The starting design was an antibody Fv modelled against a DinB family protein from Paenibacillus, with both chains resting on a mostly helical surface.

Target: MSFSPCHSIARQMDMVFVGNHWHASLRDLLMAVPPEEAIARPSQGGHTIYELLHHLMYSAEEVTHRLRGRAGQWDEARSWVENPVSLSDEEWSRTIQKYEDTRQTFRDAAVQLGDEALLECPPERQSKYEIVQQLIHHEAFHAGQIAYLRRLHGKEALL

Starting Fv: VH: QVQLVQSGSEVKKPGASVTVSCKASGYNFKNLHMHWVRQAPGQGLEWIGWIVMGISLKNYGQKFEDRVSMTRETSISTAYMELRSLRSDDTAVYYCLTTPLGSLEPLEYWGQGTLVTVSS VL: DIQMTQSPSTLSASVGDRVTITCRASQTIELYLAWYQQKPGKAPNILIYKLDNLQNGVPARFSGGGSGTEFTLTISGLQPDDFATYYCQQDSYRTYTFGQGTKVEIK

Modelled complex:
Amino acid sequence: MSFSPCHSIARQMDMVFVGNHWHASLRDLLMAVPPEEAIARPSQGGHTIYELLHHLMYSAEEVTHRLRGRAGQWDEARSWVENPVSLSDEEWSRTIQKYEDTRQTFRDAAVQLGDEALLECPPERQSKYEIVQQLIHHEAFHAGQIAYLRRLHGKEALL
Amino acid sequence: QVQLVQSGSEVKKPGASVTVSCKASGYNFKNLHMHWVRQAPGQGLEWIGWIVMGISLKNYGQKFEDRVSMTRETSISTAYMELRSLRSDDTAVYYCLTTPLGSLEPLEYWGQGTLVTVSS
Amino acid sequence: DIQMTQSPSTLSASVGDRVTITCRASQTIELYLAWYQQKPGKAPNILIYKLDNLQNGVPARFSGGGSGTEFTLTISGLQPDDFATYYCQQDSYRTYTFGQGTKVEIK
């Protein structure tokens, strides 16, 4: 099997979301979170799981636009939604599904570029490879925060 | 160790419905990701859908979407799969199977299977 | 749903043979490809997960490989216990689809 940066990126994204040998996947973490836990704010402050998931979704959408040649317009305030007072089981499940769909769109966009376009490095710009790598790291970072929030709420660690 | 025990075999007429139950033990039921799979006589395995036990998240195979319902009753650690508008080609062994959420290896646990026979 | 197509449908082989079973996906998948073994009257058992990782207790004569849309299961030095039906299965796109199966029979 010859090495392909596009397929390597796809595998890295799968390792964060679906699983690897080192830690629980983001998919399994989200599936284990009931709606009341998703909106529970830590007593010392900080973001809820609900807020973190929407932040990940916004980030994936913005990077997808950049992969498609649009100048992204990152808006930090929009990346953080208002935490709801209550969240139904149905609303939470739809939110998880929307994130999965958003993430799949991003993954497909990255793979469909092909190796040449992914590695192209225009003057004074990051390559699309670097941009995708940054988002993968961002997702793993926030998955770690989600895992830790479960521990702070007294829940059994998945890993 | 997760253990899955399914309901007994059933004989149905075309047009009827069947519900197969799957009782789980040996793990926190709400942290199970349950799949349903069937196998017709002499045929291969066919995925029907999955349901997460702790939240209302599920996904059905496109072939079954209009005829299948997956539910659970957490108080008795039991999952249910209902298949409606039965046809003779729905004759199969129906399996539940699960992997605990957060598993690093696919520690899949299969029920013993439930034979559903659809005949006139 | 991603369709998985196996070849061959049936394979006749002798003890000691090297056999290769191929699985093709209708879309690119990367890591989450598994292989199952099923003997008559039994539920299937997983052999290989995440493309090429052997499940605990599976003999080293089994190996998996491939990428993109084409994947293989290889049995090097077929044993009497290996005459069974083999299925590939994917879990890449929120679905859990199986190949149609390959029956390995004694020649």
């Amino acid at each position: 099997m010859s090495f392909s940066p596009c397929h390597s990126i796809a595998r890295q994204m799968d390792m964060v979301f679906v699983g690897n040998h080192w830690h629980a996947s983001l998919r399994d973490l989200l599936m284990a979170v009931p709606p009341e836990e998703a909106i529970a704010r830590p007593s010392q402050g900080g973001h809820t799981i609900y807020e973190l998931l929407h932040h990940l979704m916004y980030s994936a959408e913005e990077v997808t636009h950049r992969l498609r040649g649009r100048a992204g317009q990152w808006d930090e305030a929009r990346s953080w939604v208002e935490n709801p007072v209550s969240l139904s089981d149905e609303e939470w499940s739809r939110t998880i599904q929307k994130y999965e769909d958003t993430r799949q769109t991003f993954r497909d966009a990255a793979v469909q570029l092909g190796d040449e376009a992914l590695l192209e490095c225009p003057p004074e710009r990051q390559s699309k490879y670097e941009i995708v790598q940054q988002l993968i790291h961002h997702e793993a970072f926030h998955a770690g925060q989600i895992a830790y929030l479960r521990r702070l709420h007294g829940k059994e660690a998945l890993l | 160790q997760v253990q899955l025990v399914q309901s007994g075999s059933e004989v149905k007429k075309p047009g009827a419905s069947v519900t197969v139950s799957c009782k789980a033990s040996g793990y926190n039921f709400k942290n199970l990701h349950m799949h349903w799979v069937r196998q017709a006589p002499g045929q291969g395995l066919e995925w029907i859908g999955w349901i997460v036990m702790g939240i209302s998240l599920k996904n059905y195979g496109q072939k079954f979407e209009d005829r299948v319902s997956m539910t659970r009753e957490t108080s008795i650690s039991t999952a249910y799969m209902e298949l409606r508008s039965l046809r003779s080609d729905d004759t199969a062994v129906y399996y539940c199977l699960t992997t605990p959420l957060g598993s690093l290896e696919p520690l899949e646990y299969w029920g013993q299977g439930t034979l559903v026979t659809v005949s006139s | 749903d991603i369709q998985m197509t196996q070849s061959p449908s049936t394979l006749s082989a002798s003890v000691g043979d090297r056999v290769t079973i191929t699985c093709r996906a209708s879309q690119t998948i990367e890591l989450y490809l598994a292989w199952y073994q099923q003997k008559p009257g039994k539920a299937p058992n997983i052999l290989i997960y995440k493309l090429d990782n052997l499940q605990n207790g599976v003999p080293a004569r089994f190996s998996g490989g491939g990428s993109g849309t084409e994947f293989t299961l290889t049995i090097s030095g077929l044993q009497p216990d290996d005459f069974a039906t083999y299925y590939c299965q994917q879990d890449s796109y929120r679905t859990y689809t199986f190949g149609q199966g390959t029956k390995v029979e004694i020649k």

Fv residues carry H: or L: and are numbered sequentially along each chain; unprefixed residues are the target's. The heavy-chain loops clustered around Met31, while CDR-L1 lay along the helix bearing His7, Arg11 and Asp14. In CDR-L3, L:Asp91 paired with Arg27, and L:Arg94 with Glu100 and Asp101.

Nothing was measured in a lab: all structures and effects were computed. Each step was compared with the template, meaning the best design up to then.

L:Y93L probably left the Fv binding about as tightly, and the template stayed. In CDR-L3, the tyrosine had rested on Gln104, whereas leucine reached Phe17, Arg27, Met31 and Glu100, apparently an even trade.

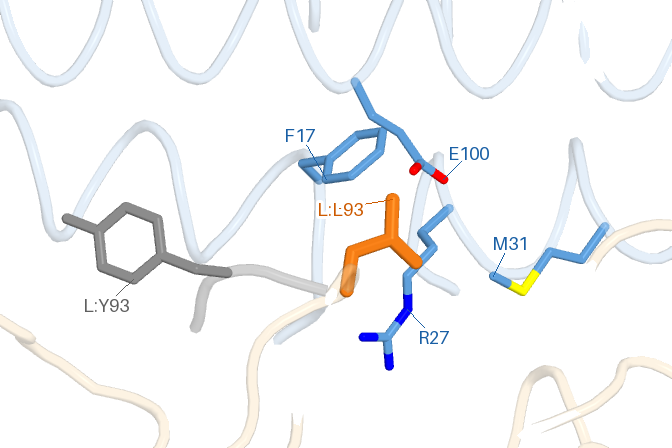
L:Y93L near Phe17, Arg27, Met31 and Glu100, with the old binder overlaid on the new pose (old side chain gray, new orange, target blue). Only one of the repeated predictions is pictured each time, with dashes for its possible hydrogen bonds; the text goes by what most predictions agree on, which may be fewer bonds.

For L:T28L, the prediction was improved binding, making it the new template. This CDR-L1 threonine had only grazed His7. Leucine packed against His7 and Val111 and made a backbone hydrogen bond to Arg107. A larger nonpolar side chain plausibly covered this patch better, although L:Glu30 lost touch with Ala10.

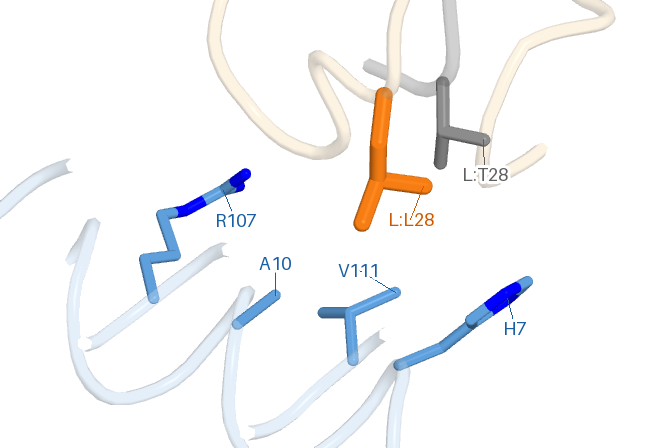
L:T28L with His7, Ala10, Arg107 and Val111.

Per the model, H:G102S + L:Y32G probably enhanced recognition, and both were carried forward. Position 102 in CDR-H3 lost its backbone hydrogen bond to Asp28, and L:Gly32 kept little of the tyrosine's packing on Asp14 and Val18. However, L:Glu30 and L:Leu31 gained backbone hydrogen bonds to Asp14. Removing the ring may have let CDR-L1 settle closer, but neither mutation was tested alone.

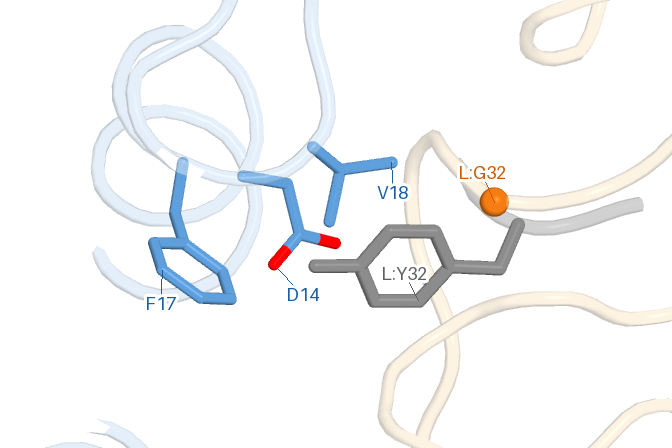
L:Y32G beside Asp14, Phe17 and Val18.

For predicted binding, H:L101A + H:S102W + L:L28I was very harmful. H:Leu101 had covered Asp28, Met31 and Ala32, and alanine surrendered nearly all of that. The tryptophan found Ala32, Arg150, Glu156 and Leu158, while L:Ile28 held Val111 but lost His7. The new contacts apparently could not offset the lost packing.

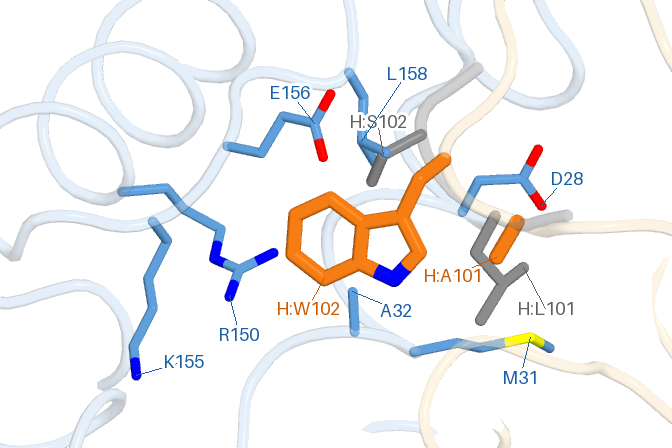
H:L101A and H:S102W among Asp28, Met31, Ala32, Arg150, Lys155, Glu156 and Leu158.

With H:G54D in place, modelled binding was much weaker. The CDR-H2 glycine had brushed Asp89; aspartate brushed Ala32 and Pro34 instead, and the distant L:Gly66 lost its backbone hydrogen bond to Arg11. These contacts hardly explain the drop, though the loop may need glycine's flexibility.

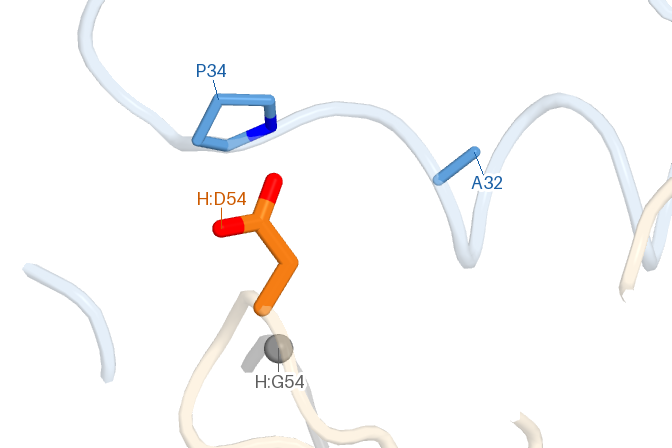
H:G54D next to Ala32 and Pro34.

H:G54Y + L:K50G + L:D91E probably left the Fv binding far less tightly, with no reliable placement on the target. In the template, L:Lys50 of CDR-L2 had packed on Val18 and Gly19, and L:Asp91 had bonded to Arg27. Replacing H:Gly54 again coincided with a large loss, but any of the three could have contributed.

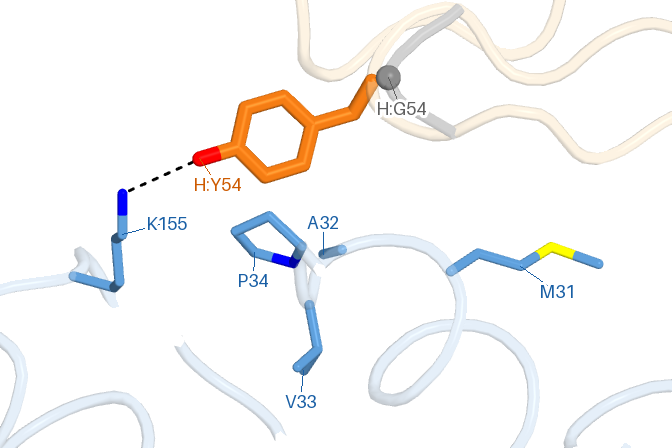
H:G54Y with Met31, Ala32, Val33, Pro34 and Lys155.

The prediction for H:N28S + L:L28N + L:L31H was severely impaired binding, and the complex was too uncertain to read contacts from. H:Asn28 in CDR-H1 had no stable contact to lose. The leucines had covered His7 and Val111, and Arg11, Asp14 and Met15, respectively, so their more polar replacements were the likelier culprits.

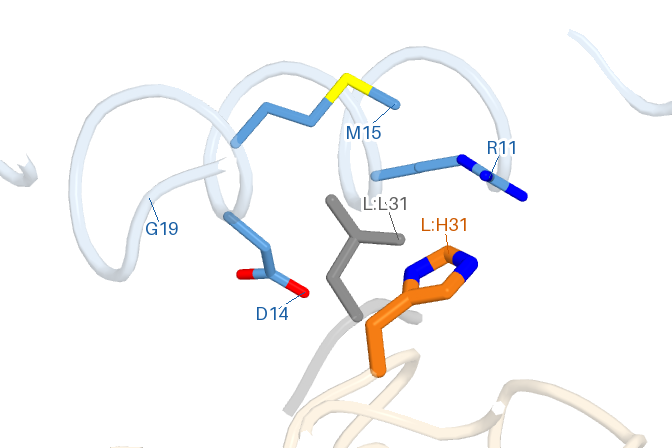
L:L31H near Arg11, Asp14, Met15 and Gly19.

According to the model, H:S102N + L:L28F + L:E30R probably impaired recognition badly, leaving no dependable pose. H:Ser102 had made no lasting contact, but L:Glu30 had formed a salt bridge with Arg11, which arginine would be expected to repel. Phenylalanine may also have crowded the His7 and Val111 patch.

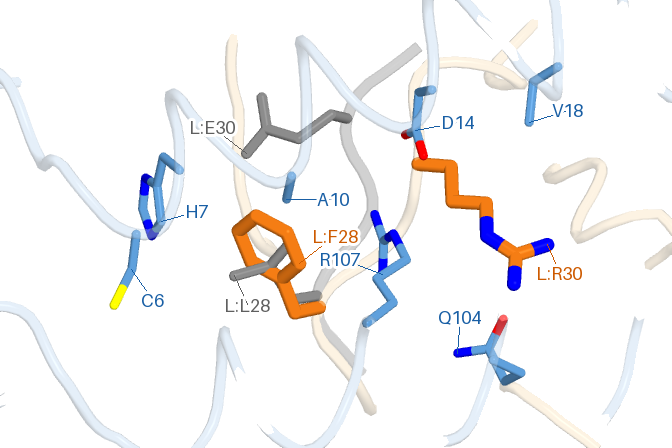
L:E30R and L:L28F overlaid on the earlier pose, with Cys6, His7, Ala10, Asp14, Val18, Gln104 and Arg107.

H:N28R + H:S56N + H:L101I was very harmful to computed binding. Position 28 stayed off the interface. H:Ser56 in CDR-H2 had hydrogen-bonded to Asp89 and Ser93, whereas asparagine merely skimmed Ser93, perhaps being too large for that spot. H:Ile101 kept Asp28 and Met31 but lost Ala32.

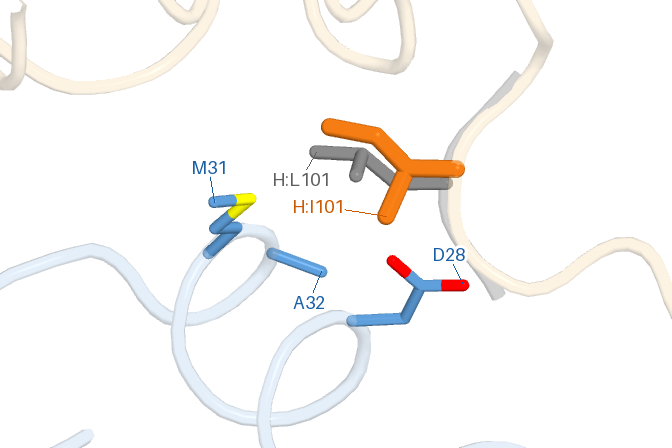
H:L101I against Asp28, Met31 and Ala32.

With H:L101I alone, predicted binding was weaker than the template's. Isoleucine touched Asp28, Met31 and Ala32 just as leucine had, so the contacts offered no clear cause; branching nearer the backbone may have fitted less well. The milder loss suggested that the other mutations had added to the previous step's damage.

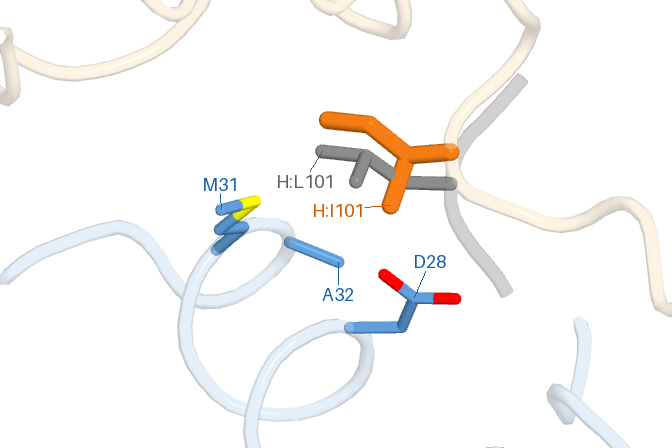
H:L101I on its own, with Asp28, Met31 and Ala32.

H:L104T + L:L28V + L:Y93W probably tightened binding, and this became the template. H:Thr104 in CDR-H3 still packed on His23. L:Val28 kept His7 and Val111 and showed the backbone bond to Arg107. L:Trp93 gave up Phe17 and Glu100 but hydrogen-bonded to Gln104. Either bond might have helped, though the gain could not be assigned to one mutation.

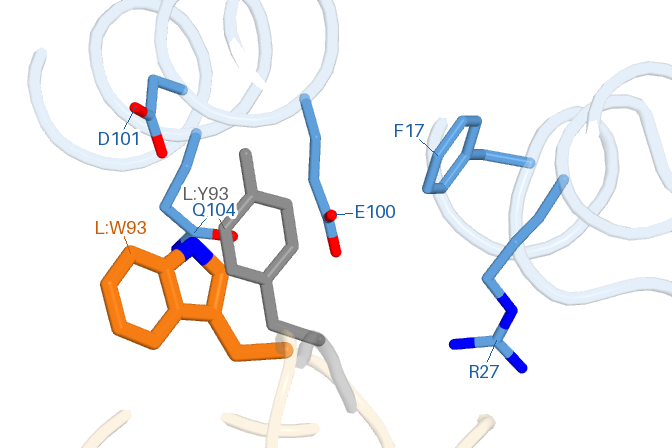
L:Y93W with Phe17, Arg27, Glu100, Asp101 and Gln104.

For H:S56H + L:V28D + L:R94H, the model gave greatly impaired binding and no trustworthy pose. Together these replaced the small hydrogen-bonding serine at Asp89, put a charge where valine had met Val111, and removed the arginine bridging Glu100 and Asp101. Each was a plausible liability.

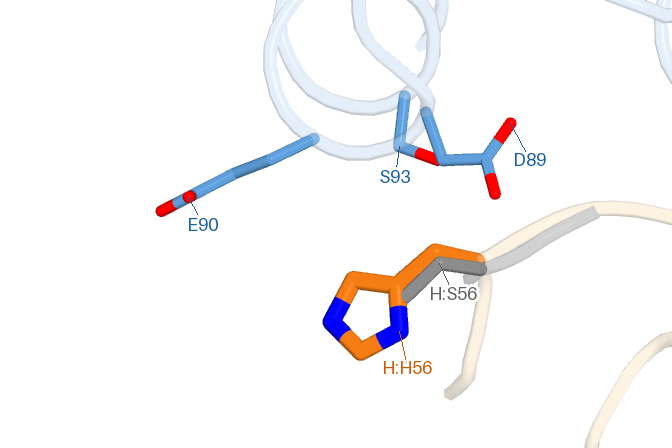
H:S56H near Asp89, Glu90 and Ser93.

Per the model, L:L31F probably weakened recognition sharply. Leucine had packed on Arg11, Asp14 and Met15, with a backbone bond to Asp14. Phenylalanine retained only Met15 of these and turned toward Gly19 and Asn20, while L:Gly66 lost its bond to Arg11. The ring seemed too bulky to sit against this helix as leucine had.

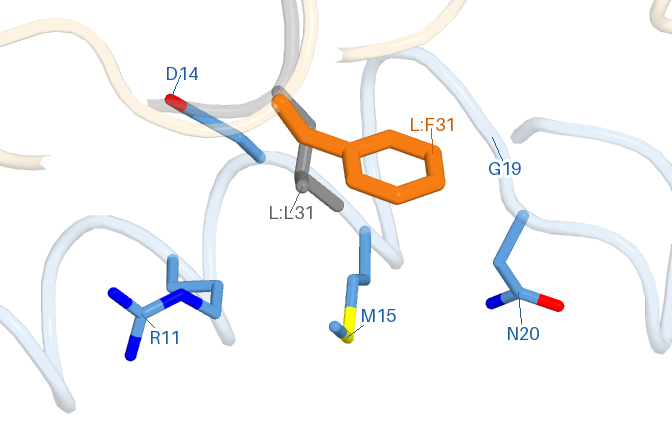
L:L31F among Arg11, Asp14, Met15, Gly19 and Asn20.

For expected binding, L:K50S + L:R94Y was very harmful. Serine barely reached Gly19, where lysine had packed. Tyrosine touched Glu100 and hydrogen-bonded to Asp101, but lost arginine's salt bridges and its hold on Gln97. A neutral ring probably suited this acidic patch poorly, although the serine may have shared the blame.

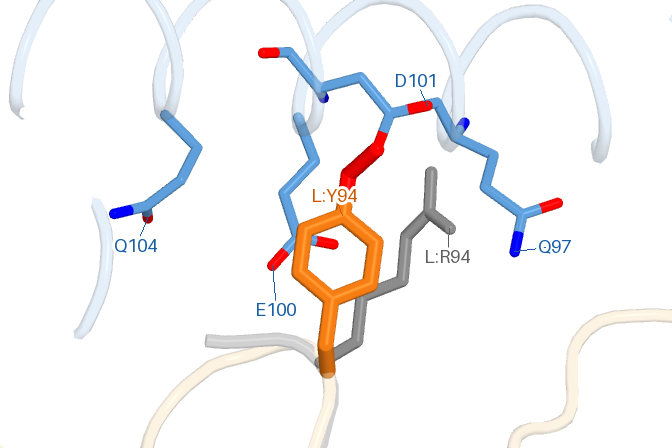
L:R94Y with Gln97, Glu100, Asp101 and Gln104.

With H:S102G + L:W93Y + L:Y96S in place, predicted binding was stronger, and all three were kept. The restored H:Gly102 regained its backbone bond to Asp28. The restored L:Tyr93 packed on Glu100, Asp101 and Gln104 and hydrogen-bonded to Asp101, while position 96 in CDR-L3 had no stable contact before or after. Elsewhere, L:Tyr49 gained a hydrogen bond to His21, and L:Arg94 exchanged its Glu100 salt bridge for a backbone bond. The reversions hinted that H:Ser102 and L:Trp93 had not driven the earlier gains, but none was isolated.

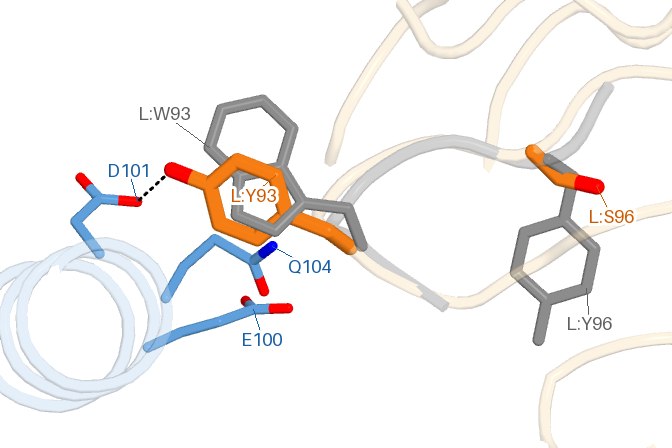
L:W93Y and L:Y96S, with Glu100, Asp101 and Gln104.

That design was the best overall. It carried H:L104T + L:T28V + L:Y32G + L:Y96S, had a confidently modelled interface, and was predicted to bind far better than the start.

Final Fv: VH: QVQLVQSGSEVKKPGASVTVSCKASGYNFKNLHMHWVRQAPGQGLEWIGWIVMGISLKNYGQKFEDRVSMTRETSISTAYMELRSLRSDDTAVYYCLTTPLGSTEPLEYWGQGTLVTVSS VL: DIQMTQSPSTLSASVGDRVTITCRASQVIELGLAWYQQKPGKAPNILIYKLDNLQNGVPARFSGGGSGTEFTLTISGLQPDDFATYYCQQDSYRTSTFGQGTKVEIK

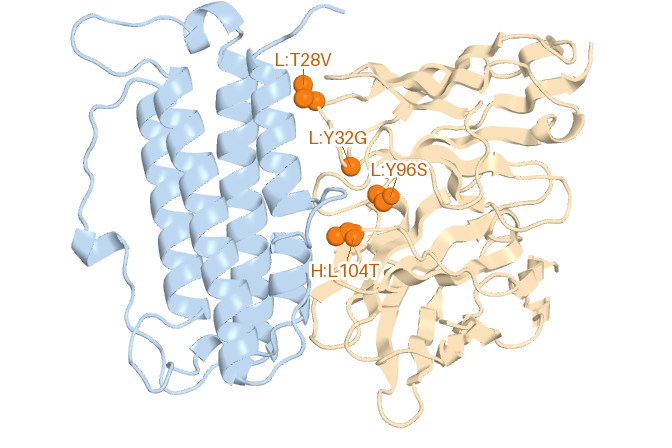
The final complex, with the target pale blue, the Fv pale orange and side chains differing from the start as orange spheres.

For this target, the predictions favored nonpolar packing around Met31, from H:Trp50, H:Val52, H:Ile55, H:Leu57 and H:Leu101, with leucine preferred over isoleucine at 101. Along the His7 helix, they favored leucine or valine at L:28 and leucine at L:31, with glycine at L:32 possibly making room. The best designs also retained complementary polar partners: L:Glu30 for Arg11, L:Asp91 for Arg27, L:Arg94 for Asp101 and H:Ser56 for Asp89 and Ser93. L:93 was more forgiving. The clearest things to avoid were phenylalanine at L:31 and aspartate at H:54. On the weaker evidence of combined mutations, the predictions also disfavored polar residues at L:28, larger ones at H:56, and removing or reversing the paired charges.